# Reading a Mixed Surface: A Minibinder Against a DUF6883 Domain

The target was the DUF6883 domain-containing protein from *Methylobacterium brachiatum*, and the binder was a 68-residue minibinder.

Target: MPYGLWPAGFEVDRRKICLYLLNSNHPRGAAKAKFFIGVGFHPDEVWHLQDALCGHAVMANYRGITVAPFGLRYLFEGPFATPRGGMRKLRSVWQRDTENAGAAKFVTAIPL

Starting design: EISPAYLAYLTMSGEAKAKAKEWYKLVEDVEASNEEVKAAFEKLKGLLTPEQAKVMDDEYDEEMDLRN

A model of the two together, with the target as the first chain:
């Protein structure tokens, strides 16, 4: 873990939750929506999925940092807490923009 | 842990860098269609050397995997 490269925090844009991850009608996101709704996340409770995703971005799940054209990308893999119980394996990707030195924003999540 | 796309980006012209920024913004936009993303990428590619374009073709595939 590079000590000085850990972001100030992790944030998830509500639009990524509402329009994509919990939107069964999204042209590209239906399979991900099936997964997240299927493990108990409700489209009307955006905060719950935001909290769970931020809780996945912990040191125990950290896998690496990549220097990308417009920021640092953080890769996490490991247990993801679900409302229906149990842990599901997830990969999550986050980016701290060069222009916004602070929190890393959520990029995507991939059920494993 | 330095992406090849980052190295290519450093060598791009100012105009190509601006087009790359536009393309990445569309990639991150959940409402942008794959067609819009591809069109912006082709505009970027028209400003690249063959070596830069080869690197960015791989980057395109990776970003499309992440957004889909």
């Amino acid at each position: 873990m590079p000590y000085g490269l850990w972001p100030a925090g992790f944030e998830v844009d509500r639009r990524k939750i509402c329009l994509y991850l919990l939107n069964s009608n999204h042209p590209r996101g239906a399979a991900k929506a099936k997964f997240f709704i299927g493990v108990g996340f409700h489209p009307d409770e955006v905060w719950h999925l935001q909290d769970a995703l931020c809780g996945h971005a912990v040191m125990a799940n950290y896998r690496g940092i990549t220097v990308a054209p417009f920021g640092l990308r953080y890769l996490f893999e490991g247990p993801f807490a679900t409302p229906r119980g149990g842990m599901r394996k997830l990969r999550s990707v986050w980016q701290r923009d060069t222009e916004n030195a602070g929190a890393a924003k959520f990029v995507t999540a991939i059920p494993l | 842990e330095i992406s090849p796309a980052y190295l290519a980006y450093l060598t791009m012209s100012g105009e190509a860098k601006a087009k790359a920024k536009e393309w990445y913004k569309l990639v991150e936009d959940v409402e942008a269609s794959n067609e819009e993303v591809k069109a912006a990428f082709e505009k970027l590619k028209g400003l690249l050397t063959p070596e830069q374009a080869k690197v960015m073709d791989d980057e395109y595939d990776e970003e499309m995997d992440l957004r889909n």

The chemical problem was one of mixed character. The target's site combined a strand edge around V67, a greasy loop step at P69 and F70, and a strongly basic region including R15, K16, R28 and R73. A binder therefore had to cover apolar surface, satisfy exposed backbone and answer positive charge, all at once.

The starting design met the strand edge with its first residues, E1 to S3. Helices 1 and 2 lay over P69 and F70, while the loop from D29 to E31 faced the target's first helix. The end of helix 4 reached R28, R73 and T108.

Nothing here was measured in a laboratory: the structures were computed, and each effect was judged from a structure prediction model's own score for the interface. Each candidate was compared with the incumbent, the best design up to that point.

## 1. L66K

L66 sits near the end of helix 4. In the starting design its backbone hydrogen-bonded to the target's T108, and its side chain rested on the same residue. The first candidate carried the mutation L66K.

The change was predicted to be harmful, and the incumbent stayed as it was. K66 kept the backbone hydrogen bond but lost the side-chain packing, and its positive charge came close to the target's R73. Repulsion between the two charges is a likely reason.

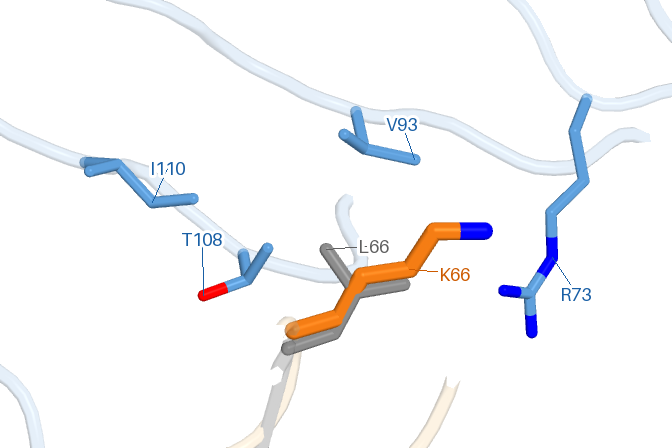
L66K in helix 4, with the old side chain gray, the new one orange and the target's R73, V93, T108 and I110 blue. Here and below, any dashes link polar atoms that lie close in one sampled model; the text counts only contacts that most of the models share.

## 2. I2P and A20F

This candidate carried two mutations. I2, in the leading loop, lay against the target's V67; A20, in helix 2, only grazed F70.

Together they were predicted to be helpful, and both were carried forward. P2 made slight contact with V67, and the backbone hydrogen bonds of E1 and S3 to that residue disappeared. F20, by contrast, covered P69 and F70, and the binder's Y24 gained a hydrogen bond to R73. The added aromatic surface probably helped, but the pair was not tested separately.

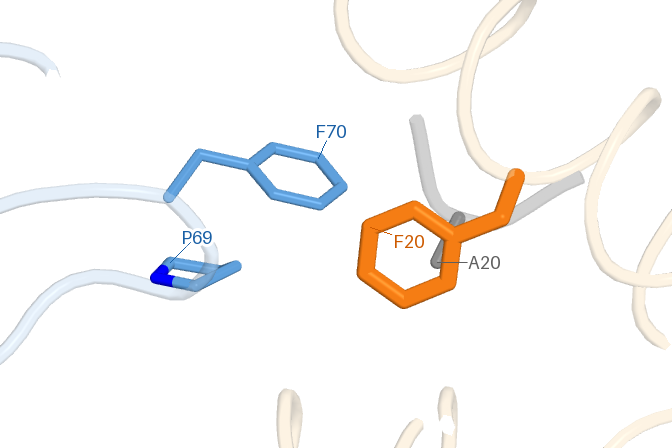
A20F in helix 2, beside the target's P69 and F70.

## 3. N34D

N34, in helix 3, made only marginal contact with the target's R28. The mutation N34D put an acid there.

It was predicted to be harmful, so N34 remained. Yet D34 formed a salt bridge with R28, and the hydrogen bonds of E1 and S3 to V67 returned. Against that, Y24 no longer touched P69, and Y6 no longer touched F70. The contacts do not clearly explain the result; a new salt bridge evidently did not guarantee a better prediction.

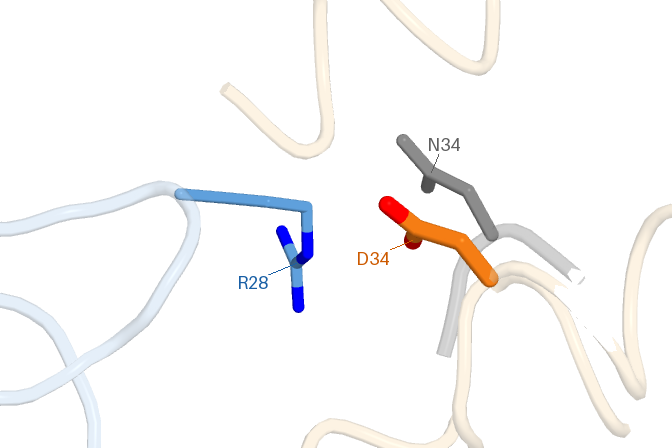
N34D in helix 3, beside the target's R28.

## 4. E28I

E28 lies at the end of helix 2. In the incumbent its only listed neighbor was the target's D97, an acid facing an acid. E28I removed the charge.

Even so, the mutation was predicted to be harmful, and E28 was retained. I28 found no lasting contact with the target, and the binder's Y9 lost its packing on F70. Relief from the nearby acid did not pay, perhaps because an apolar side chain gained no apolar partner here.

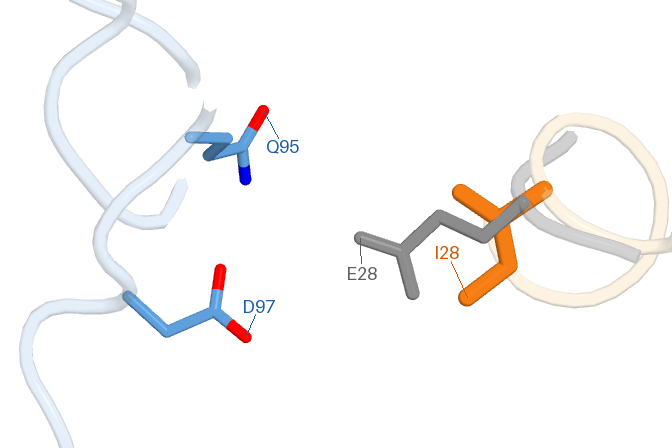
E28I at the end of helix 2, beside the target's Q95 and D97.

## 5. P4K

P4 opens helix 1 and had no steady contact with the target. The candidate replaced it with lysine, P4K.

The mutation was predicted to be harmless, neither gaining nor losing appreciably, and P4 was kept. K4 made no steady contact either, which fits a position outside the working interface.

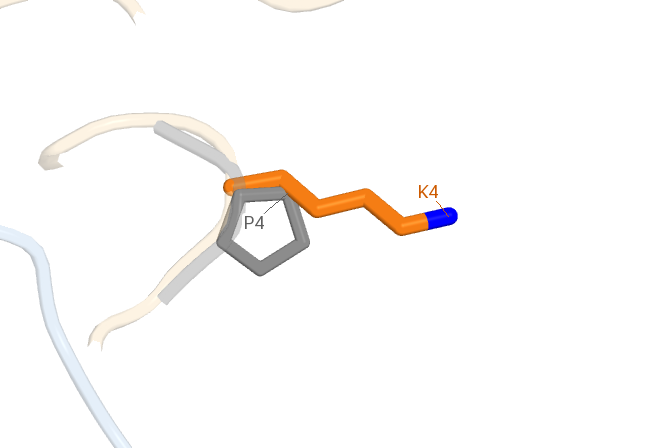
P4K at the start of helix 1, with no target residue close enough to be drawn.

## 6. Y9K

Y9, in helix 1, laid its ring against the target's F70. The mutation Y9K exchanged that ring for a long, flexible, charged chain.

It was predicted to be helpful, and K9 joined the incumbent. The lysine side chain hydrogen-bonded to the backbone of P69 while still packing on P69 and F70. The hydrogen bonds of E1 and S3 to V67 also came back. A plausible reason is that lysine combined a polar contact with apolar coverage, where tyrosine had supplied only the latter.

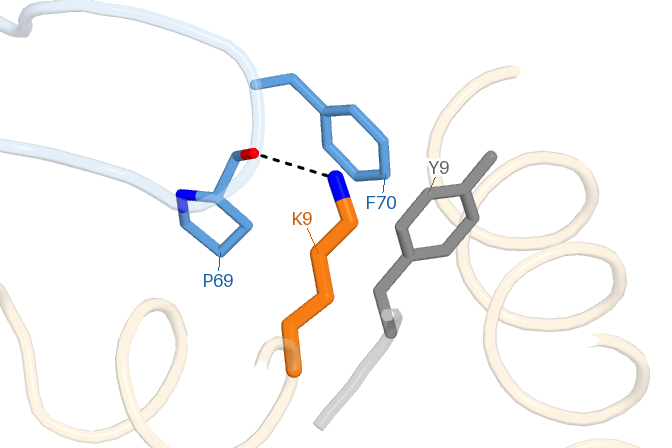
Y9K in helix 1, beside the target's P69 and F70.

## 7. R67K

R67, near the binder's end, made backbone hydrogen bonds to the target's Y20 and R28. Its side chain packed on R28 despite their matching charges. R67K kept the charge but changed the side chain.

The mutation was predicted to be helpful and was carried forward. K67 held the backbone bond to Y20 and left R28, although its charge now sat near R73. Elsewhere, E28 gained salt bridges with K16 and R73. Less crowding of positive charge at R28 may have contributed, but repulsion was partly moved rather than removed.

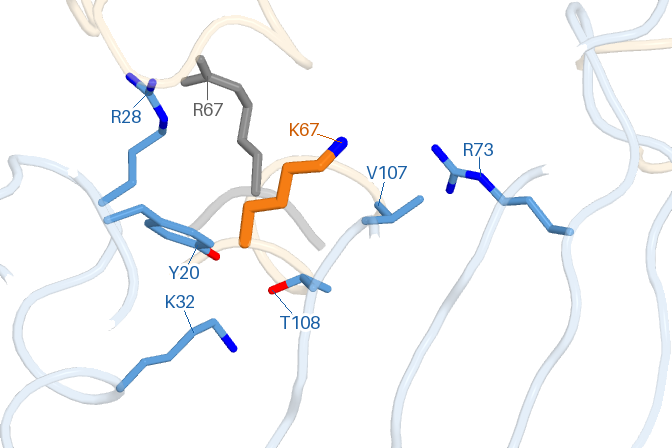
R67K in helix 4, beside the target's Y20, R28, K32, R73, V107 and T108.

## 8. Y24F

Y24, in helix 2, packed on the target's F70 and hydrogen-bonded to Q95. Y24F kept the ring and deleted the hydroxyl.

This was predicted to be severely harmful, and Y24 stayed. The model no longer placed the binder with confidence, so no new contacts can be read. Phenylalanine cannot make the side-chain hydrogen bond to Q95, and that loss is the likeliest cause.

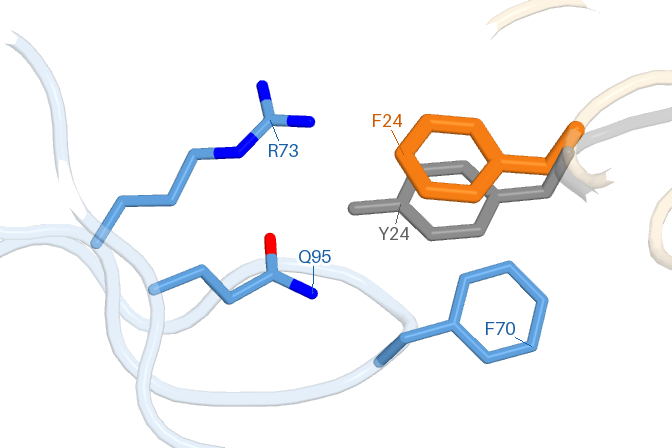
Y24F in helix 2, beside the target's F70, R73 and Q95.

## 9. P2A and K9R

Two mutations came together. P2 touched V67 only lightly, whereas K9 hydrogen-bonded to the backbone of P69 and packed on P69 and F70.

The pair was predicted to be strongly harmful, leaving P2 and K9 in place. A2 touched V67 as lightly as before. R9 preserved the hydrogen bond but packed only on F70, and E28 lost its salt bridge with K16. Reduced coverage of P69 may be part of the cause, though the mutations cannot be told apart.

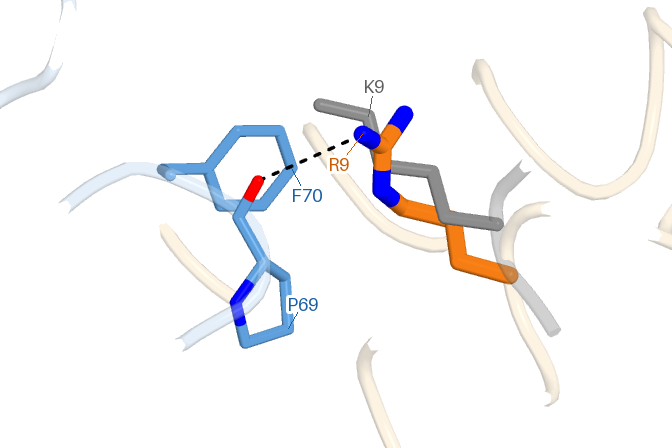
K9R in helix 1, beside the target's P69 and F70.

## 10. V30E and K67N

V30, in the loop after helix 2, packed on the target's R15, K16, L19 and Y20, and its backbone hydrogen-bonded to H26. K67 made a backbone bond to Y20 near R73. The candidate changed both, to E30 and N67.

It was predicted to be strongly harmful, and neither mutation was kept. The binder's placement became uncertain, so its contacts cannot be interpreted. Putting a charge where valine had met L19 and Y20 is a possible reason, but the two changes were never separated.

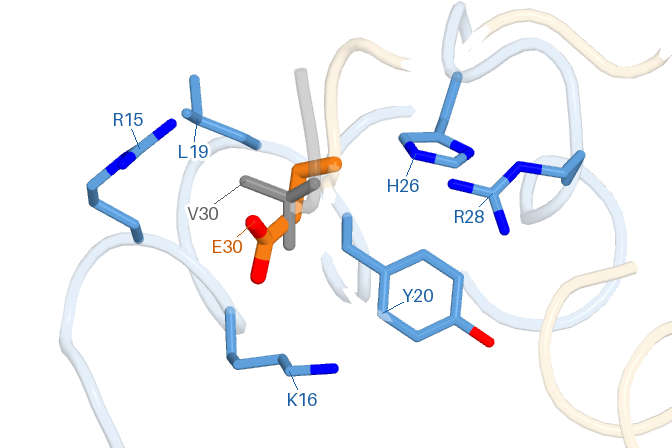
V30E in the loop after helix 2, beside the target's R15, K16, L19, Y20, H26 and R28.

## 11. E28D

In the incumbent, E28 formed salt bridges with the target's K16 and R73. E28D shortened the side chain while keeping its negative charge.

The mutation was predicted to be helpful, and D28 was carried forward. It kept the salt bridge with K16 but gave up the one with R73. Meanwhile Y24 regained P69 and settled against Q95, and M64 packed on R28. The shorter acid may have let its neighbors fit better, which is an inference from those shifts.

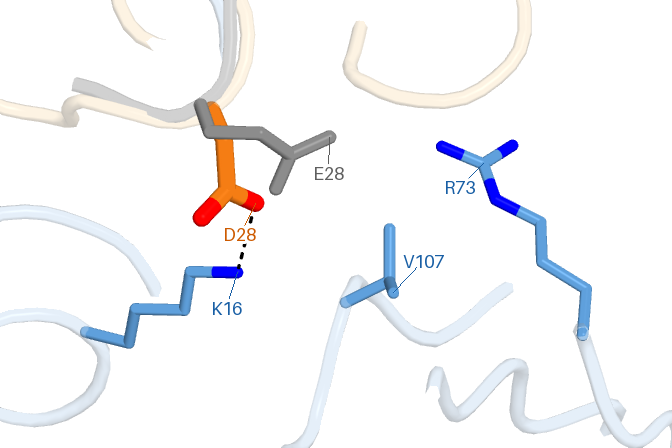
E28D at the end of helix 2, beside the target's K16, R73 and V107.

## 12. M64E

M64, in helix 4, rested on the target's R28. M64E offered that arginine an acid instead.

Despite the apparent charge match, the mutation was predicted to be severely harmful, and M64 remained. No reliable placement emerged, so the contacts offer no explanation. Opposite charge alone was a poor guide at this position.

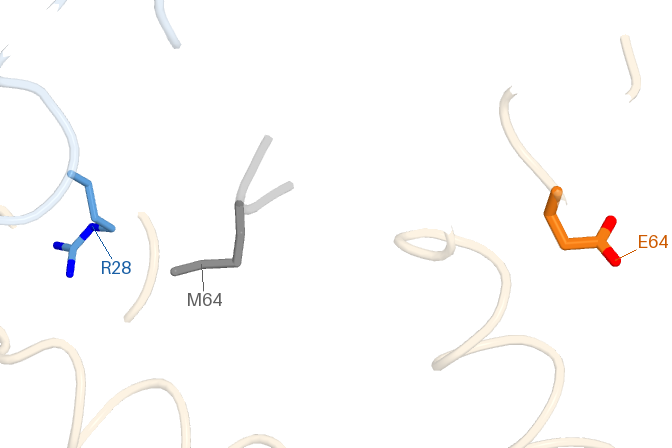
M64E in helix 4, the variant laid onto the earlier design's pose, beside the target's R28.

## 13. Y6T

Y6, in helix 1, spread its ring over the target's V67, A68 and P69. Y6T replaced it with a small polar side chain.

The mutation was predicted to be strongly harmful, and Y6 was kept. T6 hydrogen-bonded to the backbone of V67 but packed only on P69, and S3 lost its own side-chain bond to V67. The likely reason is lost aromatic surface, which one small hydrogen bond did not replace.

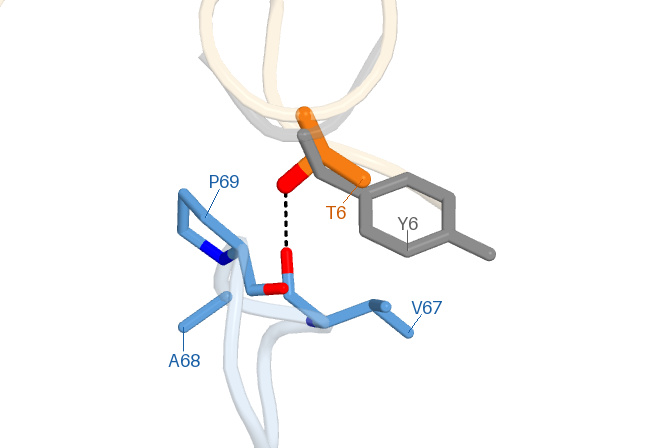
Y6T in helix 1, beside the target's V67, A68 and P69.

## 14. D29W

D29, in the loop after helix 2, formed a salt bridge with the target's R15, and its backbone hydrogen-bonded to R28. D29W substituted a large, neutral ring.

It was predicted to be harmful, so the aspartate stayed. W29 kept the backbone bond, but the salt bridge vanished, as did the one between E31 and R15. Losing negative charge opposite an arginine is a sufficient explanation.

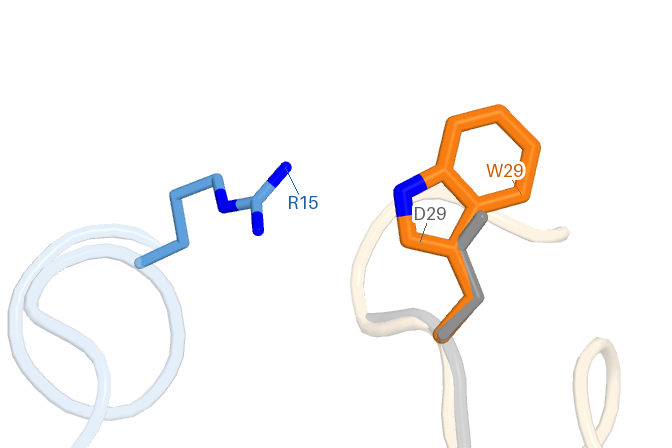
D29W in the loop after helix 2, beside the target's R15.

## 15. K67Y

K67 combined a backbone hydrogen bond to the target's Y20 with packing on T108, close to the positive charge of R73. K67Y replaced the charged chain with a ring.

The mutation was predicted to be harmless, with no real change, and K67 was retained. Y67 kept the backbone bond and packed on V107 instead of T108, while L66 lost contact with I110. Relief from R73 and the lost packing may have roughly balanced.

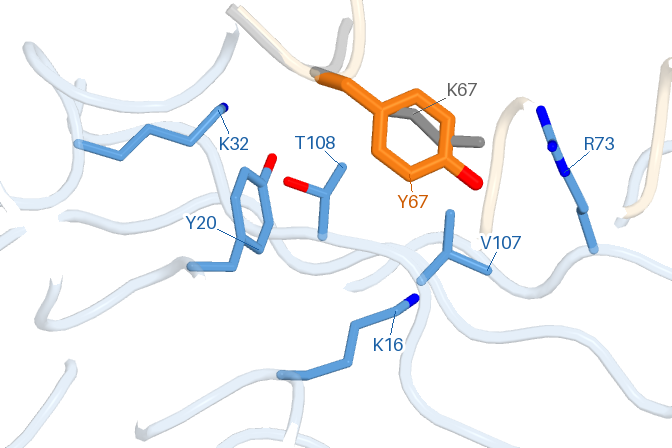
K67Y in helix 4, beside the target's K16, Y20, K32, R73, V107 and T108.

## 16. F20Y

F20 packed on the target's P69 and F70. F20Y added only a hydroxyl.

That small change was predicted to be strongly harmful, and F20 stayed. Y20 of the binder still covered P69 and F70, but Y24 lost Q95, D29 lost its salt bridge with R15, and N68 lost its backbone bond to K32. A polar group in an apolar contact may be to blame, though the direct contacts alone do not show it.

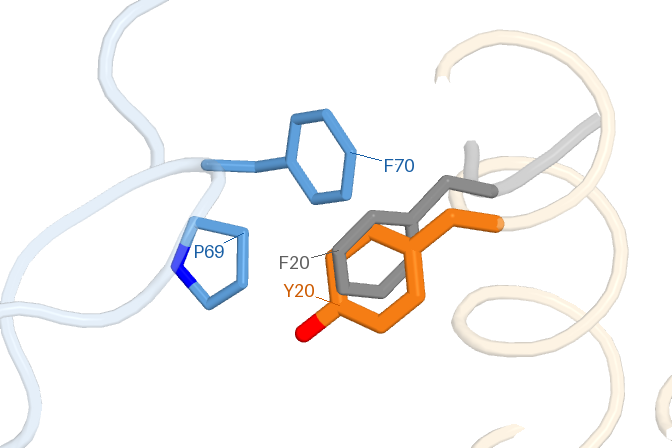
F20Y in helix 2, beside the target's P69 and F70.

## 17. K9F and S33Q

K9 again supplied the hydrogen bond to P69's backbone and packing on P69 and F70; S33, in a loop, merely brushed R28. The candidate carried K9F and S33Q together.

The pair was predicted to be strongly harmful, and neither mutation was adopted. F9 still packed on P69 and F70 but lost the hydrogen bond, while Q33 brushed R28 as before. The missing polar contact is a reasonable suspect, not an isolated cause.

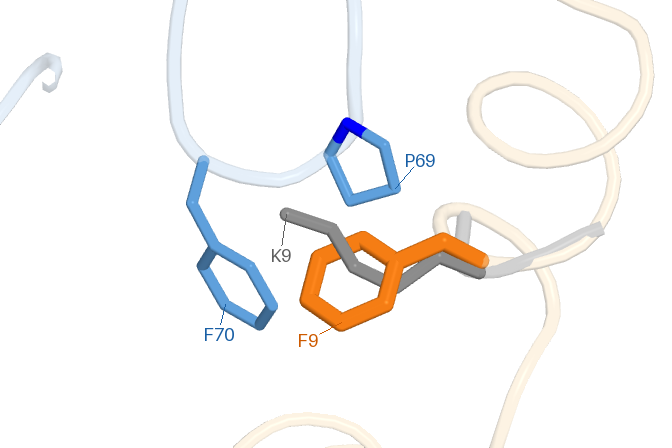
K9F in helix 1, beside the target's P69 and F70.

## The final design

The best design was the incumbent from the E28D candidate, carrying I2P, Y9K, A20F, E28D and R67K. Its predicted improvement over the start was large.

Final design: EPSPAYLAKLTMSGEAKAKFKEWYKLVDDVEASNEEVKAAFEKLKGLLTPEQAKVMDDEYDEEMDLKN

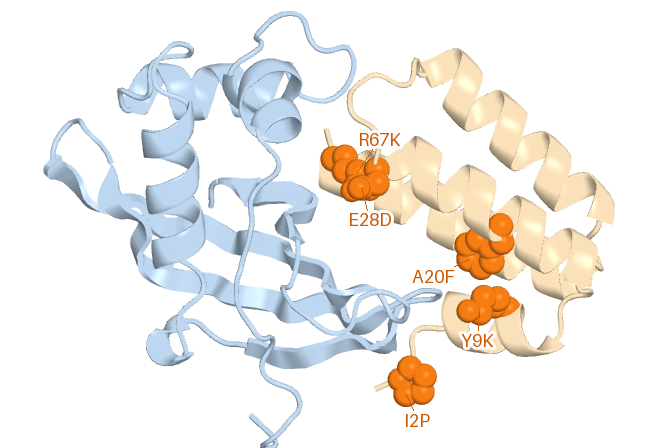
The whole final complex, with the target pale blue, the binder pale orange and the side chains that differ from the start shown as orange spheres.

## What this target wants from a binder

The predictions favor aromatic coverage of V67, A68, P69 and F70, with each ring suited to its place. Position 6 wants tyrosine's broad surface rather than threonine. Position 20 favors phenylalanine over tyrosine, although its gain over alanine arrived with I2P. Position 24 needs tyrosine, whose hydroxyl appears to matter.

At position 9, lysine was favored over tyrosine, joining a hydrogen bond to apolar packing. Arginine and phenylalanine fared badly there, but only in paired candidates.

Facing the basic region, the predictions favor acids at 28 and 29: aspartate over glutamate at 28, and aspartate over tryptophan at 29. Acids are not welcome everywhere, however. Asparagine was preferred at 34 and methionine at 64, even with R28 nearby. Valine at 30 looks well suited to L19 and Y20, but its replacement was tested only alongside another change.

At the end of helix 4, position 66 favors leucine over lysine. Position 67 prefers lysine to arginine and tolerates tyrosine. Position 4 appears free to vary. The main things to avoid are positive charge near R73 at position 66, polar atoms added to the ring at 20, and trading broad packing for a single new polar contact.